Scientist: The target is an ankyrin repeat domain-containing protein from Bacteroidota: MQPRPQKGPPLDKELVKEFVTIAHSDFDKVKAMLKETPDLLNACYSWTDWDWEDAIGAAGHMGSRDMAIYLLDQGARPTIHVAAMLGQIGVVRSFIDDLPQMKNALGPHKLSLMHHAKKGGSYSKAVVNYLLSAGIKA

The starting nanobody, numbered sequentially along its chain, is: QVQLQESGGGLVQAGGSLRLSCAASGSISDIIMLGWYRQAPGKQRELVAVIIDDRTAYADSVKGRFTISRDNAKNTVYLQMDSLRPEDTAVYYCNAIDTRDDGGEYWGQGTQVTVSS

Backbone model:
């Protein structure tokens, strides 16, 4: 009977910083780093006292559809912002229907929900139109 | 509101070098994210290079050839482009994410880079 693993130290902050950094541009490196260190998947880096970001957040505000889908398939935690970028209109509507304040919620770098929707291009056109009809500025 | 103005584009032969500059209307020292994008005819705008705080990241297509940097004293972002290829031909845009005004994303007007074979 094997004992429970001992609690190890937090992930190296520089490793997390690097992972979140390359999630803005380098899909192959994201895959390689996750293969080596799966615990990076939801690791979050605090750029400042108010600006925290994980890899899925970087993919979201950058409009990196294939990376966002990959991270979600690996179990990354979704957000309304990523859903907006991906064009997941049902998810976005459900958030706003039950939590109207979410239409003003900010993602990484204080980027708006509309910013994320626009980054989805043609895939998120319905989300852009929905947000406009809800009174959110373009 | 940050205004961004690119310069330094032009015609260059393959294998050559070019340095783009992006002058900002105000301080860039506290801007979290500064970057360069490009758009070739008939293609979507794509990321080239980004500075996030004190780190840089590059698109695979330009790694080892392009270098993004900034000079906070001059409020200027640079893109040094070496070993240029015809496929680097595009309009290059400077980009900033300035959180001082509630998460604004700002773009320059673009500068044309043409790499002849």
């Amino acid at each position: 009977m094997q004992p429970r693993p001992q609690k190890g130290p937090p992930l190296d902050k520089e490793l997390v910083k690097e992972f979140v950094t390359i999630a803005h541009s380098d899909f192959d490196k994201v895959k390689a780093m996750l293969k080596e260190t799966p615990d990076l998947l939801n690791a979050c880096y605090s750029w400042t006292d108010w600006d925290w970001e994980d890899a899925i957040g970087a993919a979201g505000h950058m409009g990196s559809r294939d990376m966002a889908i990959y991270l979600l398939d690996q179990g990354a935690r979704p957000t309304i912002h990523v859903a907006a970028m991906l064009g997941q209109i049902g998810v976005v509507r459900s958030f706003i229907d039950d939590l109207p304040q979410m239409k003003n919620a900010l993602g990484p770098h204080k980027l708006s929900l509309m910013h994320h929707a626009k980054k989805g291009g043609s895939y998120s056109k319905a989300v852009v139109n929905y947000l406009l009809s809800a009174g959110i500025k373009a | 509101q940050v205004q961004l103005q690119e310069s330094g584009g032009g015609l260059v032969q393959a294998g050559g070098s070019l340095r783009l500059s992006c002058a900002a209307s105000g301080s860039i020292s506290d801007i979290i994210m500064l970057g360069w994008y490009r758009q070739a005819p008939g293609k979507q705008r794509e990321l080239v290079a980004v500075i996030i705080d004190d780190r840089t990241a590059y698109a695979d297509s330009v790694k080892g050839r392009f270098t993004i940097s900034r000079d906070n004293a001059k409020n200027t972002v640079y893109l040094q482009m070496d070993s240029l290829r015809p496929e680097d031909t595009a309009v290059y845009y400077c980009n900033a994410i300035d959180t001082r005004d509630d998460g604004g994303e700002y773009w320059g007007q673009g500068t044309q880079v043409t790499v002849s074979s």

Colleague: Every structure and outcome here is a computed prediction, not a laboratory measurement.

Scientist: The nanobody's CDR2 Arg55 forms salt bridges with target Glu14 and Glu18 but lies against the like-charged Lys17. Its CDR3 Ile97 touches target Leu111. Does Arg55Val+Ile97Leu reduce predicted binding?

Colleague: Yes, it reduces it. The nanobody shifts, Val55 meets target Trp47, Leu97 only grazes the target, and contacts with target Met62 disappear. With the whole pose changing, neither mutation can be singled out.

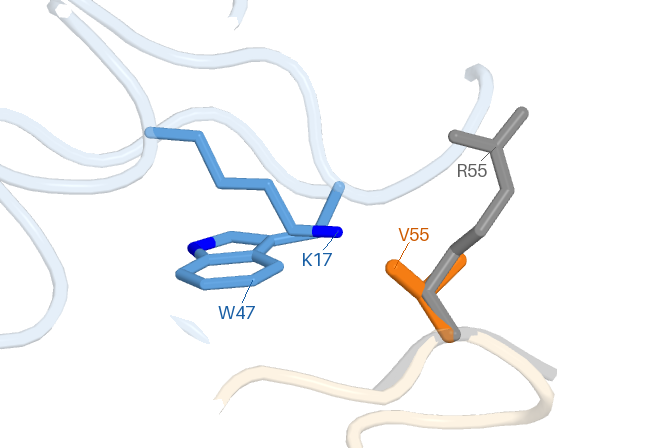
Arg55Val near target Lys17 and Trp47, with the old binder overlaid on the new pose, the old side chain gray, the new orange and target residues blue. Only one of the repeated predictions is pictured each time, with dashes for its possible hydrogen bonds; the text counts only contacts that most of the models share.

Scientist: Ile52 in CDR2 rests on target Thr21, His24 and Trp47, and Thr99 in CDR3 on target Trp50, His109 and Lys110. Which way does predicted binding move with Ile52Gln+Thr99Tyr?

Colleague: Sharply downward. Gln52 keeps only Trp47, and Tyr99 only Trp50. A polar amide and a bulky ring probably fit these sites poorly.

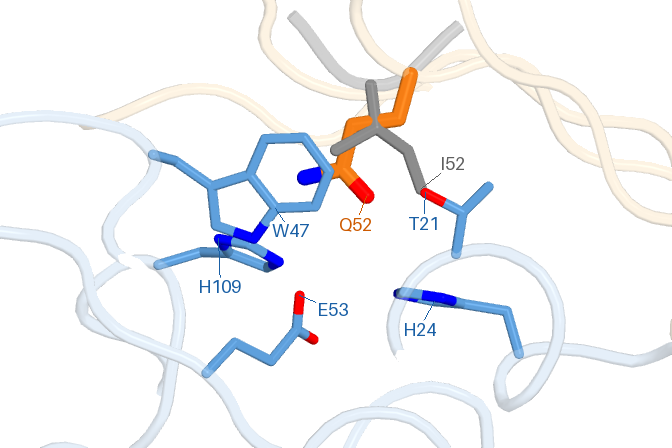
Ile52Gln with target Thr21, His24 and Trp47.

Scientist: Ile32 in CDR1 contacts target Trp47 and His109. What does Ile32Thr+Ile52Tyr, changing both isoleucines beside that tryptophan, do to the complex's predicted strength?

Colleague: It weakens it greatly. No reliable pose emerges, so I can only guess that both positions prefer aliphatic side chains.

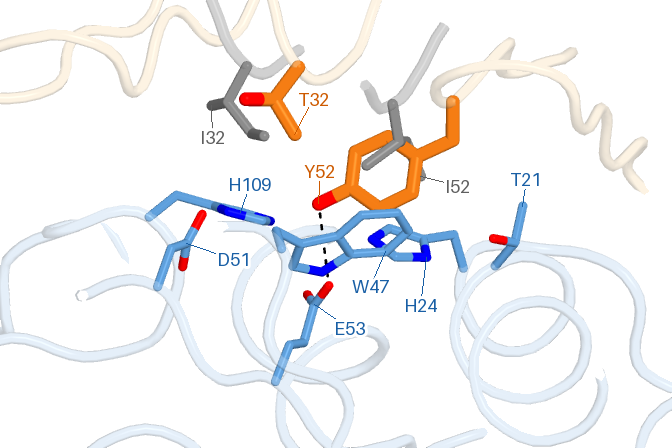
Ile32Thr+Ile52Tyr with target His24, Trp47 and His109.

Scientist: Next to Ile32, Met33 lies against target His24, His61 and Met62. Is predicted binding worse or better with Ile32Asn+Met33His?

Colleague: Worse. Asn32 finds no lasting partner, while His33 keeps His61 and Met62 and trades His24 for His109. Losing hydrophobic contact at 32 may contribute.

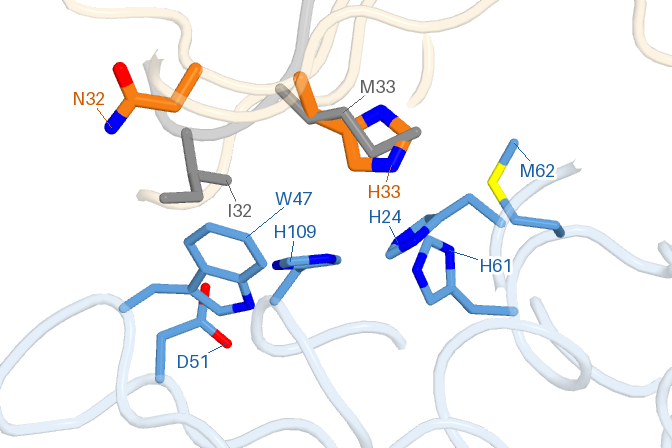
Ile32Asn+Met33His with target His24, Trp47, His61, Met62 and His109.

Scientist: In CDR2, Asp54 forms a salt bridge with target Lys17, and Tyr58 has a backbone hydrogen bond to target Ser25. Would you class Asp54Gln+Tyr58Trp as a stronger predicted binder, weaker or unchanged?

Colleague: Much weaker. Neutral Gln54 loses the salt bridge, and Trp58 only brushes Ser25, perhaps because its larger ring displaces the backbone. Either loss could matter.

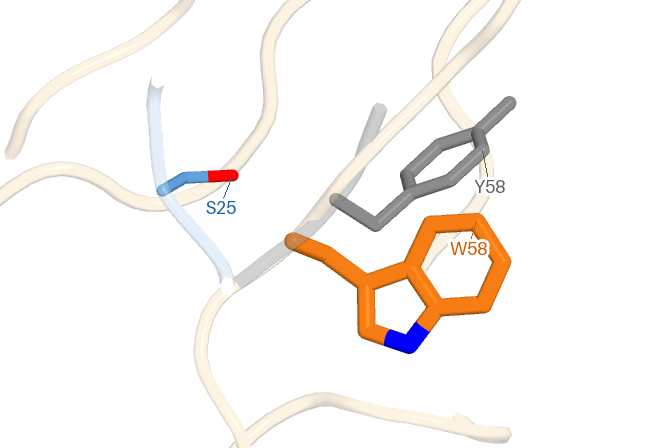
Tyr58Trp beside target Ser25.

Scientist: Does Asp54Thr+Ala57Gly reduce predicted binding? It changes the same aspartate and a CDR2 alanine that lightly touches target Thr21 and Ser25.

Colleague: Yes, it does. Thr54 hardly reaches Lys17, and Gly57 only skims Ser25. The missing charge pair is a plausible cause, though glycine may also loosen the loop.

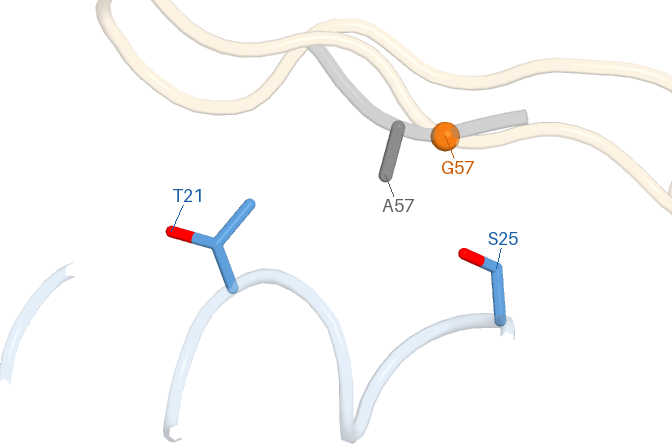
Ala57Gly with target Thr21 and Ser25.

Scientist: Arg55 still sits by target Glu14, Lys17 and Glu18, and Tyr58 bonds to Ser25. What direction does the prediction take for Arg55Ser+Tyr58Phe?

Colleague: Upward: binding improves, and this becomes the parent sequence. Ser55 settles against target Thr21, and Phe58 keeps the backbone bond. The arginine's salt bridges appear dispensable, perhaps offset by repulsion from Lys17, but either mutation could supply the gain.

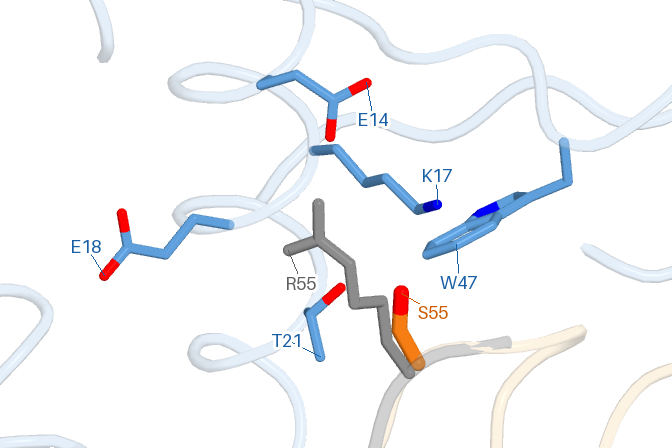
Arg55Ser with target Glu14, Lys17, Glu18 and Thr21.

Scientist: Phe58 now holds that bond, while Asp102 in CDR3 has no stable partner. What does Phe58Ile+Asp102Gln do to predicted strength?

Colleague: Nothing notable, so the parent sequence stays. Ile58 preserves the bond, Gln102 remains free, and Thr99 loses target Lys110. An interaction made through the backbone apparently needs no aromatic ring.

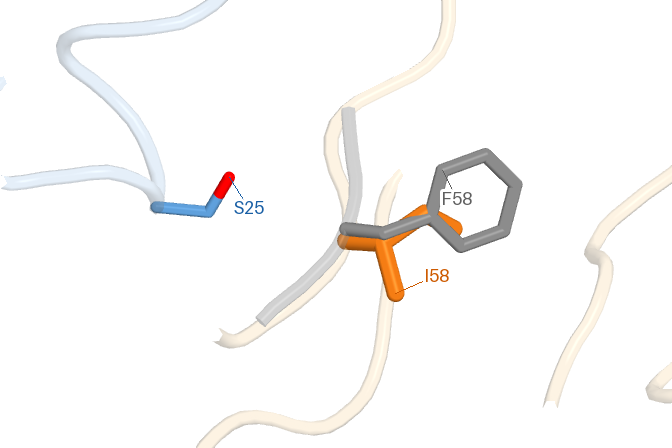
Phe58Ile beside target Ser25.

Scientist: In this parent sequence, Ile32 touches target His109 and Asp54 pairs with target Lys17. Is Ile32Gln+Asp54Val predicted to bind worse or better?

Colleague: Far worse. The pose shifts, Gln32 moves to target Trp50, Val54 has no steady partner, and contacts with target Met62 vanish. Both positions have changed in earlier setbacks, so the blame stays unresolved.

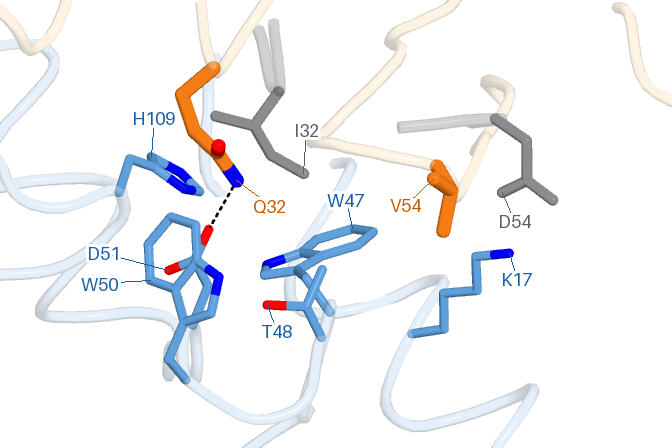
Ile32Gln+Asp54Val with target Lys17, Trp50 and His109.

Scientist: Ile52 still meets target Thr21, His24 and Trp47, and Thr99 meets Trp50, His109 and Lys110. Where does the prediction put Ile52Leu+Thr99Ile: stronger, weaker or unchanged?

Colleague: Weaker. Leu52 lets go of Thr21, and Ile99 of Lys110. Both new residues are hydrophobic, which suggests that shape matters too.

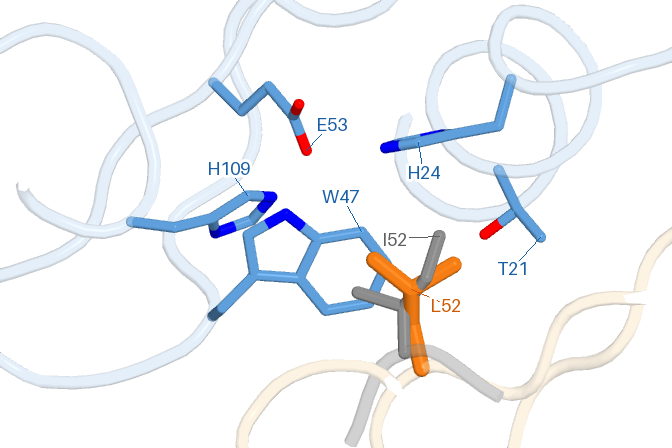
Ile52Leu with target Thr21, His24 and Trp47.

Scientist: Met33 reaches target His24, His61 and Met62, and Ala57 now rests on target Thr21. Does Met33Ala+Ala57Ser reduce predicted binding?

Colleague: Yes, severely. Ser57 keeps Thr21 and adds a hydrogen bond to target Ser25, but Ala33 loses all steady contact. A methyl group is probably too short to fill the methionine's space.

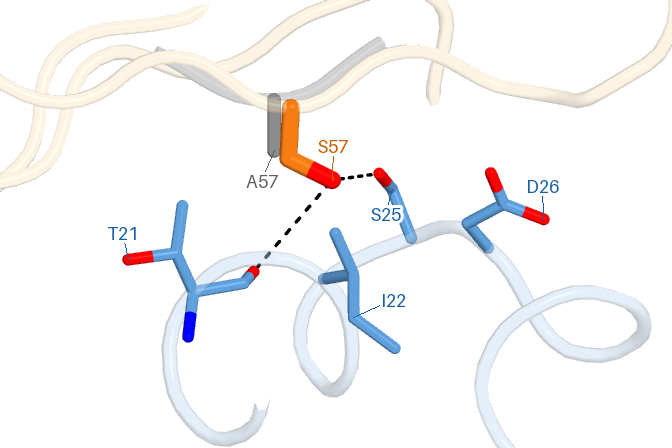
Ala57Ser with target Thr21 and Ser25.

Scientist: Take that same methionine, and Ser55, which touches target Thr21. Which way does predicted binding go with Met33Gln+Ser55Ala?

Colleague: Upward, giving a new parent sequence. Gln33 hydrogen-bonds to target His24 and His109, and Ala55 touches both Thr21 and Trp47. Glutamine offers roughly methionine's reach with a polar tip, which likely suits the histidines, though alanine's added contact may help too.

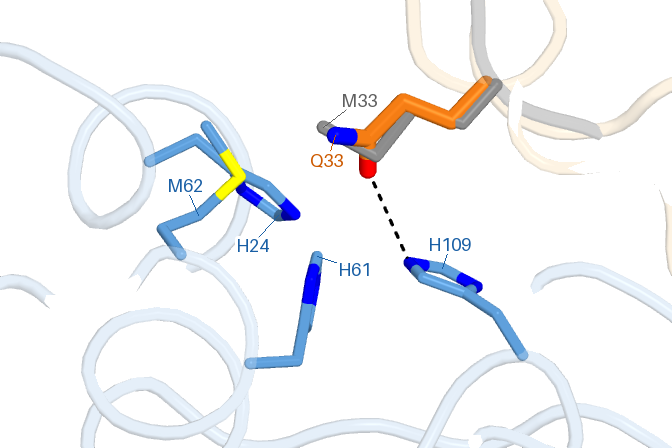
Met33Gln with target His24, His61, Met62 and His109.

Scientist: Ala59 in CDR2 grazes target Ser25, and Ile97 leans on target Leu111. What does Ala59Leu+Ile97Val do to the modelled strength of the complex?

Colleague: It weakens it. Leu59 makes no lasting contact, and Val97 still touches Leu111. Those small differences don't explain the decline.

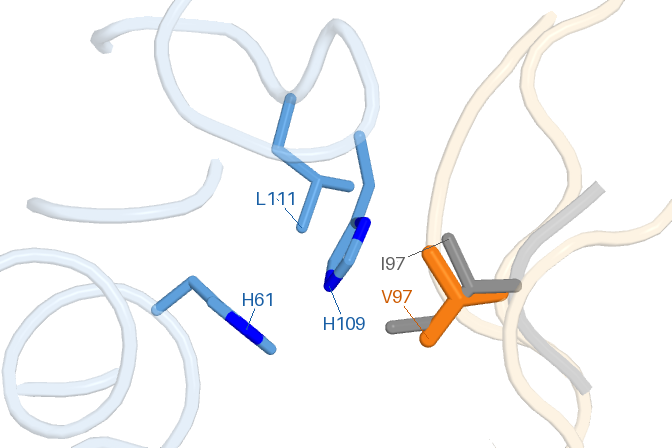
Ile97Val with target His61, His109 and Leu111.

Scientist: Asp53 in CDR2 lies against target Trp47, and Asp102 now brushes target Lys110. Is predicted binding worse or better with Asp53Asn+Asp102Asn?

Colleague: Neither, and the parent sequence stands. Asn53 stays against Trp47 and adds a hydrogen bond to its backbone, while Asn102 has no regular partner. Neither negative charge seems essential.

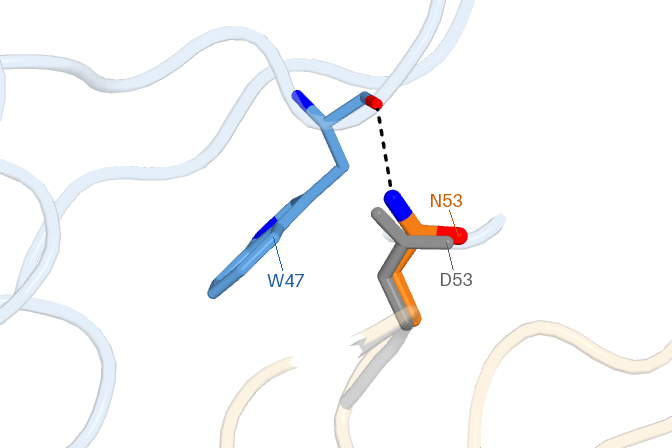
Asp53Asn beside target Trp47.

Scientist: Ile97 contacts target Leu111, and Thr99 now contacts target Trp50 and His109. Is Ile97Leu+Thr99Pro predicted to be stronger, weaker or unchanged?

Colleague: Stronger, and it becomes the parent sequence. Leu97 keeps Leu111, while Pro99 meets Trp50 and Lys110. In CDR1, Ile32 gains Trp50 and Gln33 nestles against His109. Proline may stiffen CDR3 in a useful shape. Leu97 also appeared in a weaker variant, so its effect may depend on context.

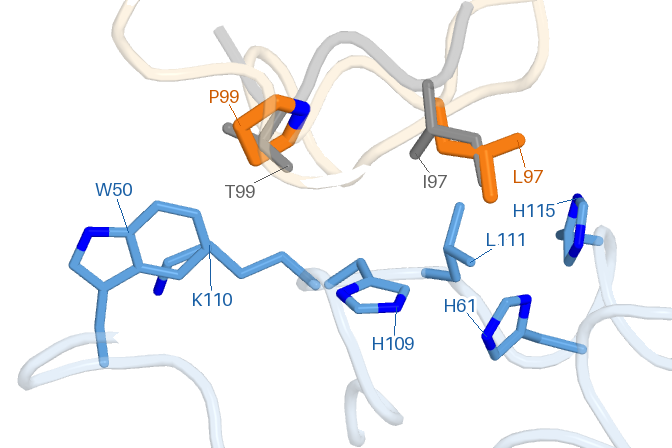
Ile97Leu+Thr99Pro with target Trp50, His109, Lys110 and Leu111.

Scientist: Ile52 now touches target His24 and Trp47, and Gly103 in CDR3 skims target Lys110 and Leu111. Does Ile52Val+Gly103Ser reduce predicted binding?

Colleague: No, binding holds, and the parent sequence is kept. Val52 retains both partners, while Ser103 has no steady contact. Valine branches at the beta carbon like isoleucine, which may be what glutamine, tyrosine and leucine lacked.

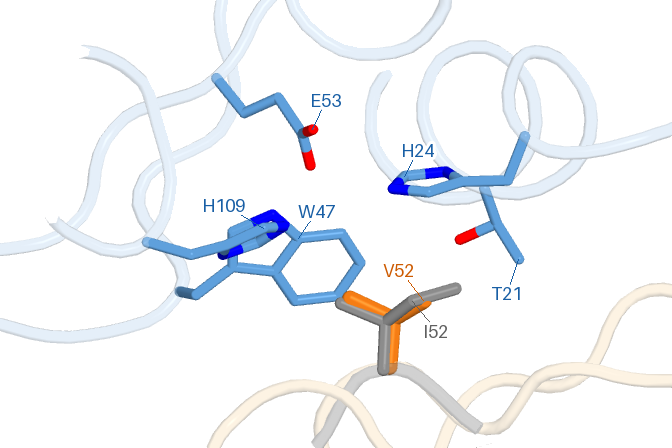
Ile52Val with target His24 and Trp47.

Scientist: Phe58 bonds to target Ser25, and Pro99 sits against target Trp50 and Lys110. What is the predicted direction for Phe58Leu+Pro99Lys?

Colleague: Downward. Leu58 keeps the backbone bond and Lys99 keeps both partners, but it brings a positive charge close to Lys110, and Gln33 fits less closely against target His109. Repulsion and the loss of proline's rigidity are plausible causes.

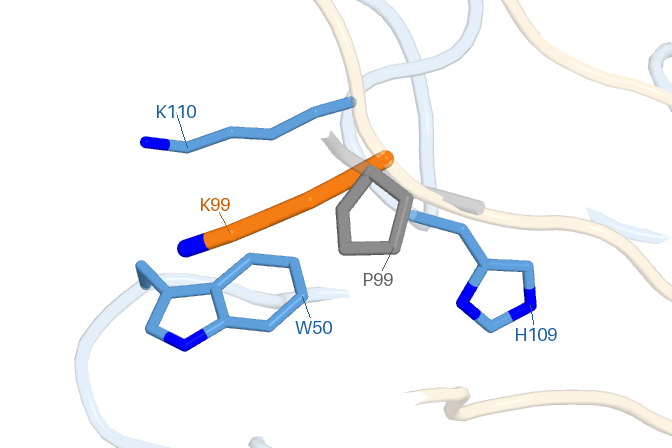
Pro99Lys with target Trp50, His109 and Lys110.

Scientist: Which design comes out best overall?

Colleague: The one carrying Met33Gln+Arg55Ala+Tyr58Phe+Ile97Leu+Thr99Pro. It is predicted to bind far better than the starting nanobody, with a confidently modelled interface.

Its sequence is: QVQLQESGGGLVQAGGSLRLSCAASGSISDIIQLGWYRQAPGKQRELVAVIIDDATAFADSVKGRFTISRDNAKNTVYLQMDSLRPEDTAVYYCNALDPRDDGGEYWGQGTQVTVSS

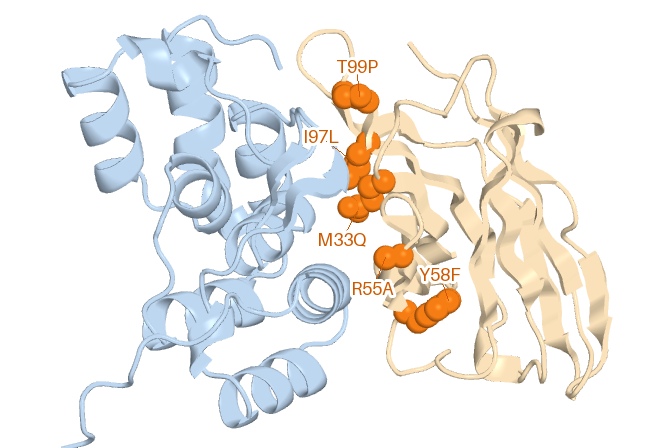
The final complex, with the target pale blue, the binder pale orange and side chains differing from the start as orange spheres.

Scientist: What does this target want from a binder?

Colleague: Mutations came in pairs, so individual preferences are inferences. The predictions favor hydrophobic contact around the target's tryptophans: isoleucine at binder position 32, isoleucine or valine at 52, and proline at 99. They favor glutamine at 33 between target His24 and His109, a small residue at 55 by target Thr21, and leucine at 97 against target Leu111.

Binder position 58 should preserve its backbone bond to target Ser25, as phenylalanine and isoleucine do, and Asp54 should keep its salt bridge to target Lys17. The best design also retains two untested salt bridges, from binder Lys63 to target Asp26 and from binder Glu105 to target Lys119, and framework Leu47 against target Ser25 and Met62.

The predictions argue against polar residues at binder position 32, alanine at 33, glutamine, tyrosine or leucine at 52, removing the charge at 54, tryptophan at 58, and bulky or positive side chains at 99.